Nanobody design against a bacterial DUF59 domain-containing protein

The site on this bacterial DUF59 domain-containing protein poses a problem of mixed chemistry. Its loops and short helices set aromatic and aliphatic side chains beside charged ones, so a binder must cover greasy surface without burying polar groups that have no partner. The binder here is a 126-residue nanobody (VHH). All structures and binding outcomes below are computational predictions, not experimental measurements.

Target sequence: MVTEEKVKEAVAQVIDPEIRLNVVDLGFIYGIEVEEGNVDIKMTLTTRGCPLHQLLSKQVEEVVHSIEGVKSVKVNLVWDPPWSPKMMTDSAKKFLGFRDDMMEE

Starting nanobody: DVQLVESGGGLVQAGGSLRLSCAASGFTFGNYVMYWGRQAPGKGREWVSGILSSGIVLAYASSVKGRFTISRDNAKNTLYLQMNNLKPEDTALYYCVKPEYERIPGGVVVNTDDYWGQGTQVTVSS

A model of the two together, with the target as the first chain:
Amino acid sequence: MVTEEKVKEAVAQVIDPEIRLNVVDLGFIYGIEVEEGNVDIKMTLTTRGCPLHQLLSKQVEEVVHSIEGVKSVKVNLVWDPPWSPKMMTDSAKKFLGFRDDMMEE
Amino acid sequence: DVQLVESGGGLVQAGGSLRLSCAASGFTFGNYVMYWGRQAPGKGREWVSGILSSGIVLAYASSVKGRFTISRDNAKNTLYLQMNNLKPEDTALYYCVKPEYERIPGGVVVNTDDYWGQGTQVTVSS
């Protein structure tokens, strides 16, 4: 059975090649909707001009498609709200060696 | 291959300013997040600030926020650190850092694989 949690676990395999953290810990995933094996993902990146955004969205699509029971995957790149470093998880911030009080908006 | 050459350090009185530069080569500079790190006498290395390829600043160490400004010029493959209102506690060897990535369980990266330059010495006298 496809669940939002299973999708999130799969998406966490995708690594941003610049920051070298998974896209979930980076706070790139704005939403996951699962309905009868149909998966819709809202995803952002650090900027609209990033030439790797098609690569990352394709990798997300591929890892989610590999989940048993998934019928379709749609990855929607969104830019509102703009990504900021504060969207990263606590583990990502520790990985980078920064605390919350050091993050920029 | 990868080379990171820091410059701009020196001896300065408290309250003064310095601008550090890091000339990068051997990789596509414009694709990488870059960091400044420093090592004070008798202390371990610490992260000072980081900046994405896009120019978005990730963070400043709380001890330097408001006084230091990280920037980059991707056309010149150069990373900068503008240091204002310098204090004796800013005395350290300052390093330009290019992250390197190794996959391990849980997403933890072993820091020993990052490329660190030779460093530029900043000495702030009281």

Residues are numbered sequentially along each chain, not by an antibody scheme. Every substitution is in the nanobody and is made on the incumbent, the best design so far. The first incumbent is the starting sequence, which has no reliably modelled placement on the target.

Design 1. Y35K in CDR1 and L58K in CDR2 replace an aromatic and an aliphatic side chain with lysines. With the starting pose uncertain, neither old residue has an assignable partner. The design ranks lower, and its own placement is just as unsettled. Trading hydrophobic surface for flexible charges may be costly, but there are no dependable contacts to show it.

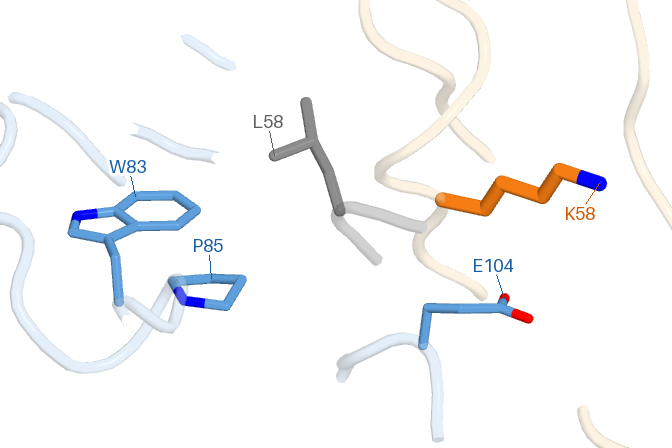
L58K with target W83, P85 and E104; in the close-ups, the old side chain is gray, the new one orange and target residues blue. The close-ups each come from a single predicted structure, whose polar contacts are dashed; the text follows the consensus of the predictions, so the two can differ.

Design 2. G50F adds a ring where there was no side chain, and I56N makes an aliphatic position polar. Both are in CDR2, with no established contacts. The result is a predicted loss. No trustworthy pose emerges, so the cause stays open.

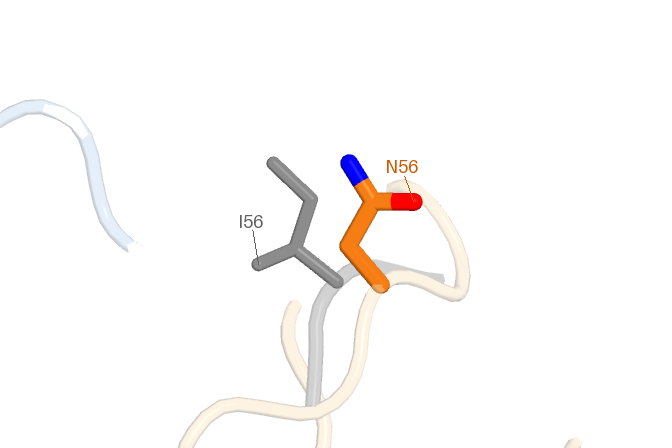
I56N, with the old binder laid onto the new pose and no target residue near enough to draw.

Design 3. L52F and L58E exchange two CDR2 leucines, whose partners are unknown, for an aromatic and an acidic residue. This variant is expected to be a weaker binder, and its position remains uncertain. An added carboxylate could be unwelcome on an acidic target, though the two substitutions cannot be separated.

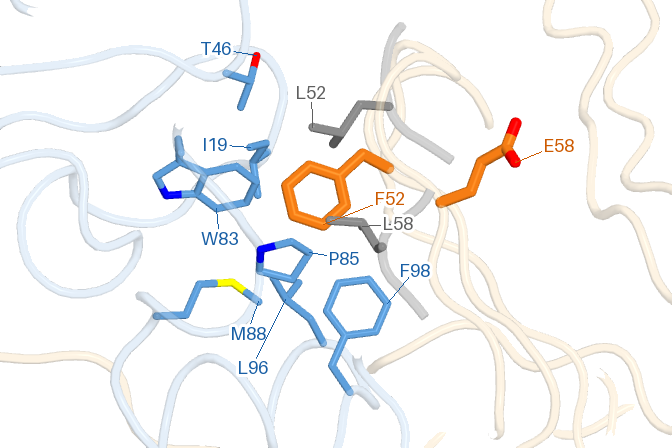
L52F and L58E with target I19, T46, W83, P85, M88, L96 and F98.

Design 4. L52H puts a polar ring in CDR2, while K98E reverses a charge at the base of CDR3. Neither original residue has a defined contact. The modelled interaction gets weaker, again without a settled pose to explain why.

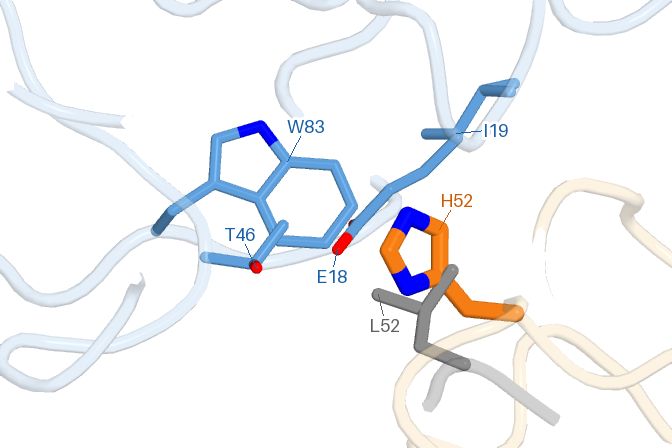
L52H with target E18, I19, T46 and W83.

Design 5. S54I and L58Y enlarge two CDR2 side chains that have no assigned partners. The design ranks lower than the incumbent. The added bulk does not settle the nanobody on the target, and the loss cannot be traced to either position.

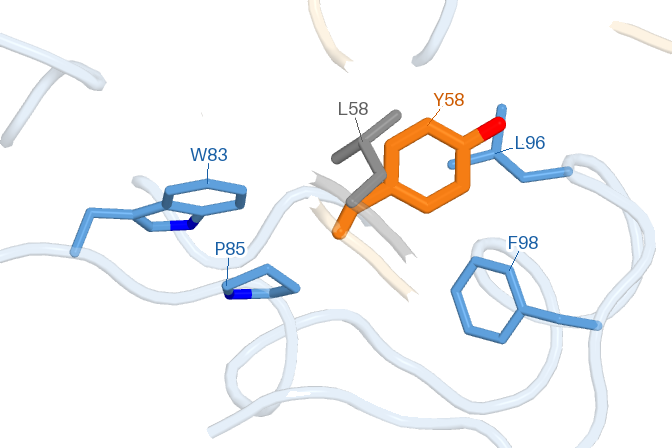
L58Y with target W83, P85, L96 and F98.

Design 6. Y32H swaps one ring for another in CDR1, and I56F introduces one in CDR2. What the old residues touch is undetermined. A loss is predicted, and the binding geometry is still too doubtful to interpret. The starting sequence remains the incumbent.

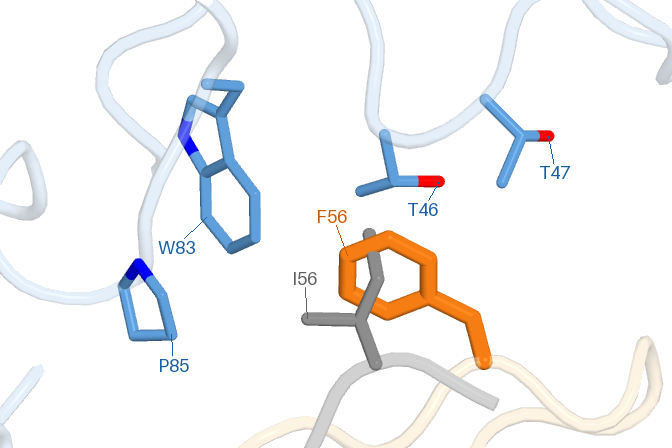
I56F with target T46, T47, W83 and P85.

Design 7. V57I lengthens a CDR2 side chain by one carbon, and E102R turns a CDR3 acid into a base. Neither old residue has a known partner. The predicted gain is large, and a defined pose appears. I57 lies against target E104, while R102 makes no persistent contact. The isoleucine may improve packing and the arginine may suit the target's net negative charge, but neither is tested alone. Both pass into the new incumbent.

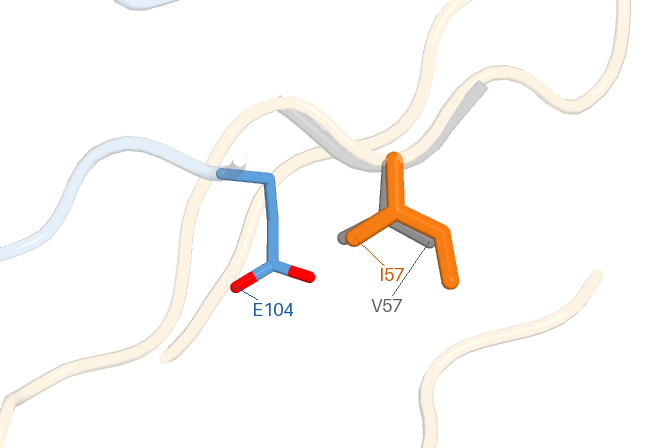
V57I with target E104.

Design 8. I104T makes a CDR3 side chain smaller and more polar. The nanobody's I104 has no lasting contact with the target. The ranking is essentially unchanged. T104 also stays clear, as expected of a position outside the interface, and the incumbent is kept.

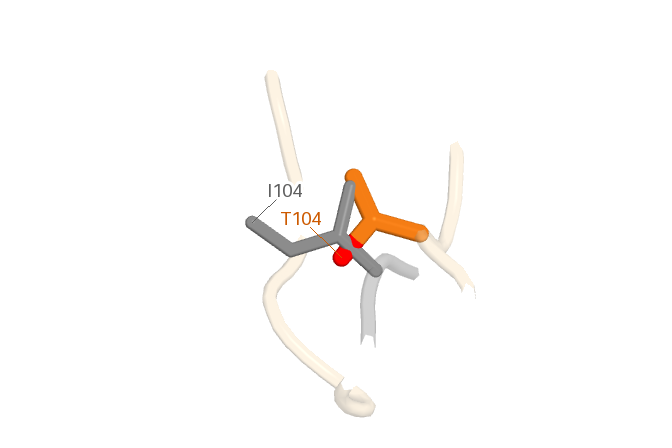
I104T, with no target residue close enough to draw.

Design 9. I104T returns alongside D114N, which removes a negative charge from CDR3. Neither old residue touches the target consistently. The modelled interface improves, although T104 and N114 form no steady contacts either. Since I104T alone is neutral, the gain probably comes from D114N, by itself or in combination. Contacts do not explain it; reduced repulsion or a change in loop shape is possible. Both substitutions carry forward.

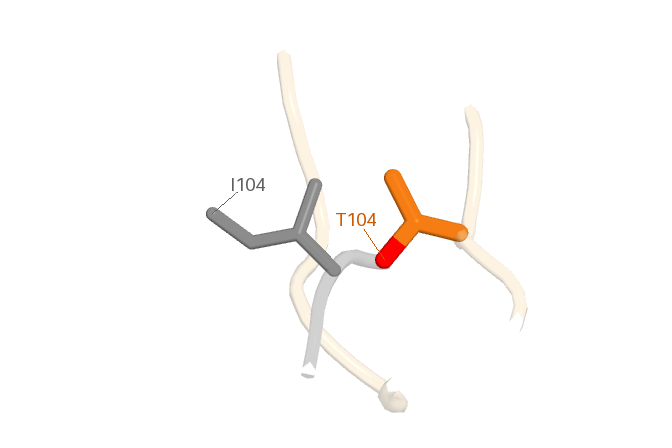
I104T, shown without target residues because none lies close enough.

Design 10. N111I replaces a CDR3 amide that rests on target F95 with a branched hydrocarbon. The modelled interaction gets weaker. I111 still meets F95, while the nanobody's L52 gains packing on target E18 and its Y101 gains a hydrogen bond to the E18 backbone. These additions do not account for a loss. Perhaps the asparagine helps hold the loop in shape.

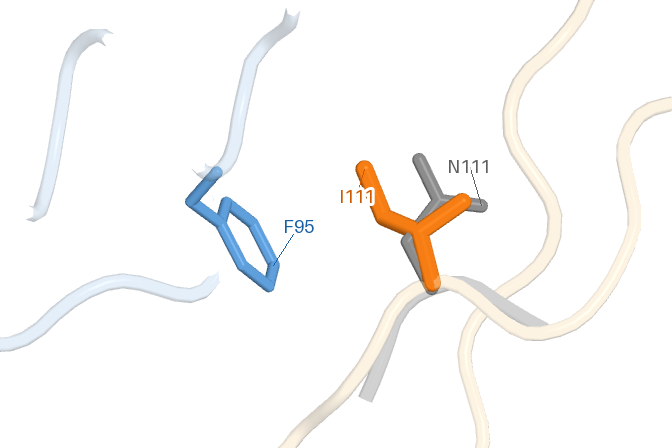
N111I with target F95.

Design 11. Y101I and V110I both alter CDR3. Y101 packs against target R20 and F95, whereas V110 only grazes F95. The modelled interface deteriorates. I101 keeps R20 but loses F95, and I110 has no stable partner. A broad ring can span an arginine and a phenylalanine more readily than isoleucine can, which is a likely reason, though V110I may contribute.

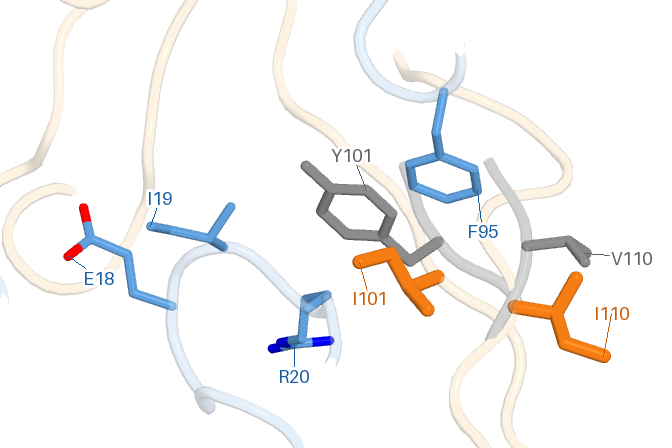
Y101I and V110I with target E18, I19, R20 and F95.

Design 12. Y101W places a larger ring at the CDR3 position that touches target R20 and F95. The design ranks about level with the incumbent. W101 retains both contacts, suggesting that an aromatic face suffices and that extra area adds little. Tyrosine stays.

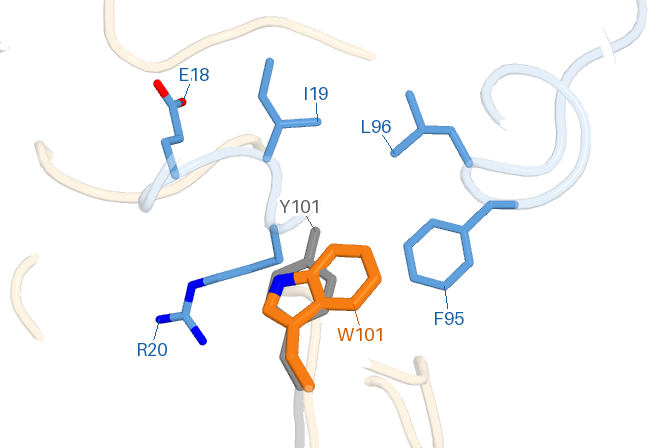
Y101W with target E18, I19, R20, F95 and L96.

Design 13. S53R in CDR2 is paired with V109I in CDR3. S53 hydrogen-bonds to target E18 through both backbone and side chain, and V109 packs against target R20. The variant is expected to be a much weaker binder, and the pose becomes unreliable. Arginine could pair with glutamate in principle, but it is probably too long for a close arrangement built around a serine. A role for V109I cannot be excluded.

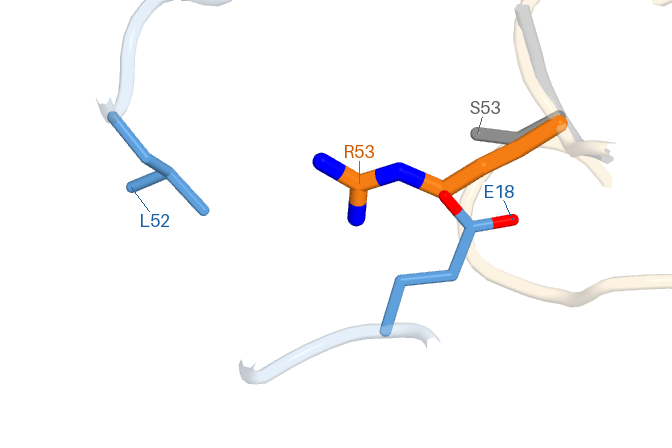
S53R with target E18 and target L52, the variant laid onto the earlier design's pose.

Design 14. R103E reverses a charge and V108G removes a side chain, at two CDR3 positions without sustained target contacts. The modelled interaction holds about steady, and the new residues stay off the target too. Unless the effects cancel, this stretch is tolerant, and net charge alone is a poor guide. Neither substitution is adopted.

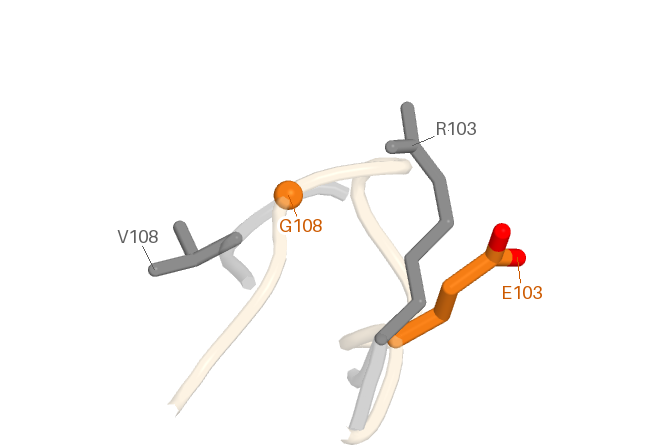
R103E and V108G, with no target residue near enough to show.

Design 15. L52I shifts the branch point of a CDR2 side chain that packs on target I19 and T46. There is no clear predicted gain or loss. I52 keeps both partners, while the nanobody's V33 picks up I19 and loses its backbone hydrogen bond to target E18. Either isomer appears to fit, and the changes at V33 may offset each other. Leucine remains.

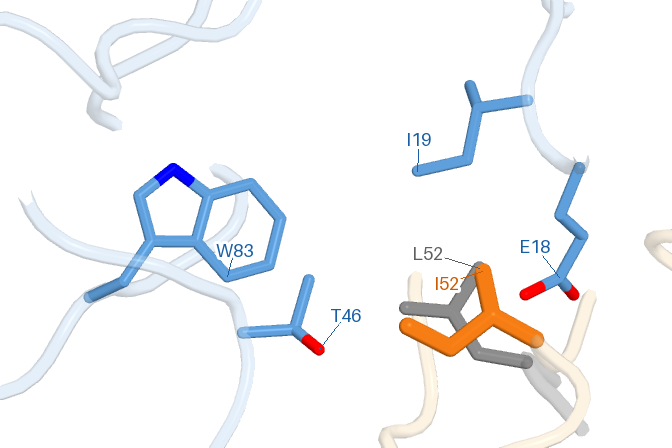
L52I with target E18, I19, T46 and W83.

Design 16. S53I and I56L both change CDR2, where S53 supplies hydrogen bonds to target E18 and I56 rests against target T46 and T47. The design ranks far lower and can no longer be placed with confidence. Isoleucine has no hydroxyl to offer the carboxylate. This is the second large loss involving S53, which points to that serine, although each comes with another substitution.

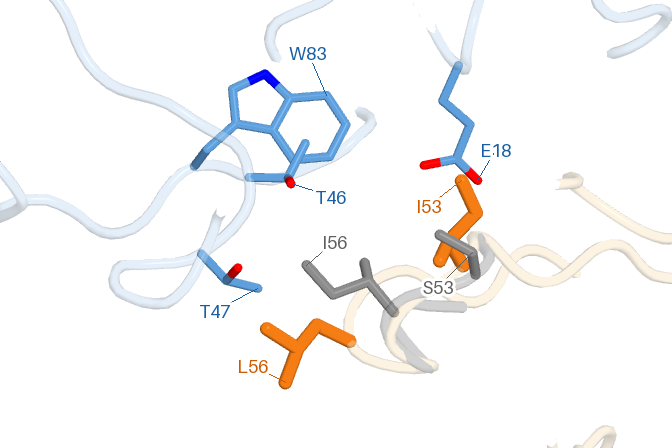
S53I and I56L with target E18, T46, T47 and W83, the variant laid onto the earlier design's pose.

Design 17. Y35A in CDR1 and V109A in CDR3 trim side chains that pack on target F98 and R20, respectively. The modelled interface deteriorates. A35 no longer reaches the target, A109 touches F95 instead of R20, and the nanobody's Y101 adds target L96. Losing the aromatic contact with F98 is a plausible cause, but the cost may be shared.

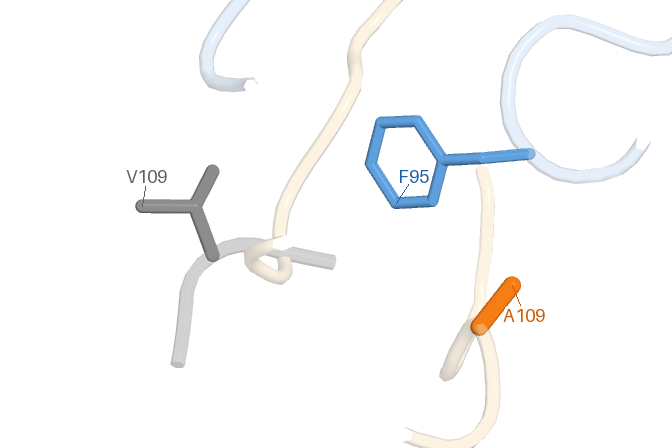
V109A with target F95, the old binder laid onto the new pose.

Design 18. V33L extends a CDR1 residue that packs on target E18 and hydrogen-bonds to it through the backbone. The design is expected to be a stronger binder. L33 keeps that bond and now packs on target I19. The longer side chain apparently reaches a hydrophobic partner without sacrificing the polar anchor, unlike V33 in design 15. This design becomes the incumbent.

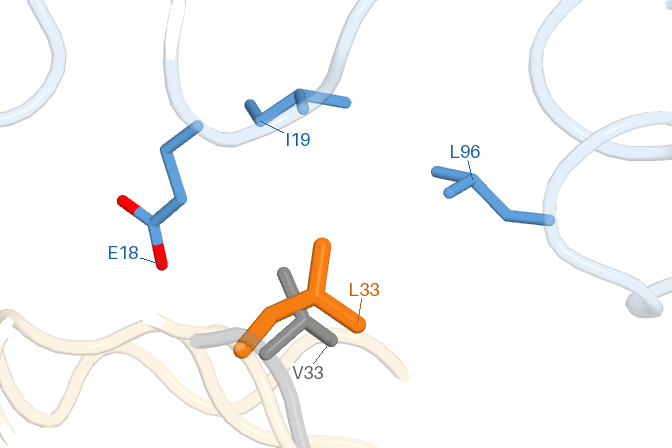
V33L with target E18, I19 and L96.

Design 18 is the best overall, carrying V33L, V57I, E102R, I104T and D114N. It ranks far higher than the start and has a confidently predicted interface.

Final nanobody: DVQLVESGGGLVQAGGSLRLSCAASGFTFGNYLMYWGRQAPGKGREWVSGILSSGIILAYASSVKGRFTISRDNAKNTLYLQMNNLKPEDTALYYCVKPEYRRTPGGVVVNTDNYWGQGTQVTVSS

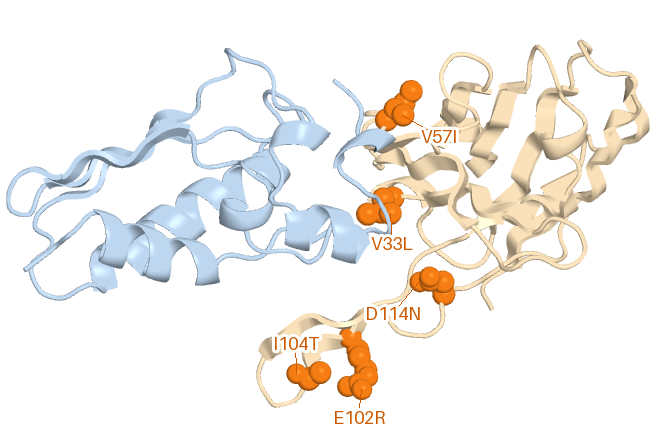
The final complex, with the target pale blue, the binder pale orange and side chains that differ from the start as orange spheres.

The predictions favor a binder that gives target E18 close hydrogen bonds and covers the hydrophobic surface around it. That means a small hydroxyl side chain at nanobody position 53, an available backbone at 33, and aliphatic residues on target I19: leucine at 33, and leucine or isoleucine at 52. Position 101 suits tyrosine or tryptophan across target R20 and F95. The nanobody's Y35 packs on target F98 and hydrogen-bonds to the L96 backbone, while its framework W47 covers target G97 and F98.

CDR2 and the adjoining framework carry the rest. Nanobody I56, I57, L58 and A59 provide nonpolar packing on target T46, E104, P85 and F98, respectively. The backbones of L58 and Y60 pair with those of target E104 and M102, and polar S62 and K65 hydrogen-bond to target D101. These roles are read from the model rather than isolated by substitution.

The predictions argue against bulk at nanobody position 53 and against losing the rings at 35 or 101, though that evidence comes from paired substitutions. They also disfavor isoleucine at 111, despite its aromatic neighbor. In CDR3 they support keeping R102 and N114, for reasons that direct contacts do not reveal.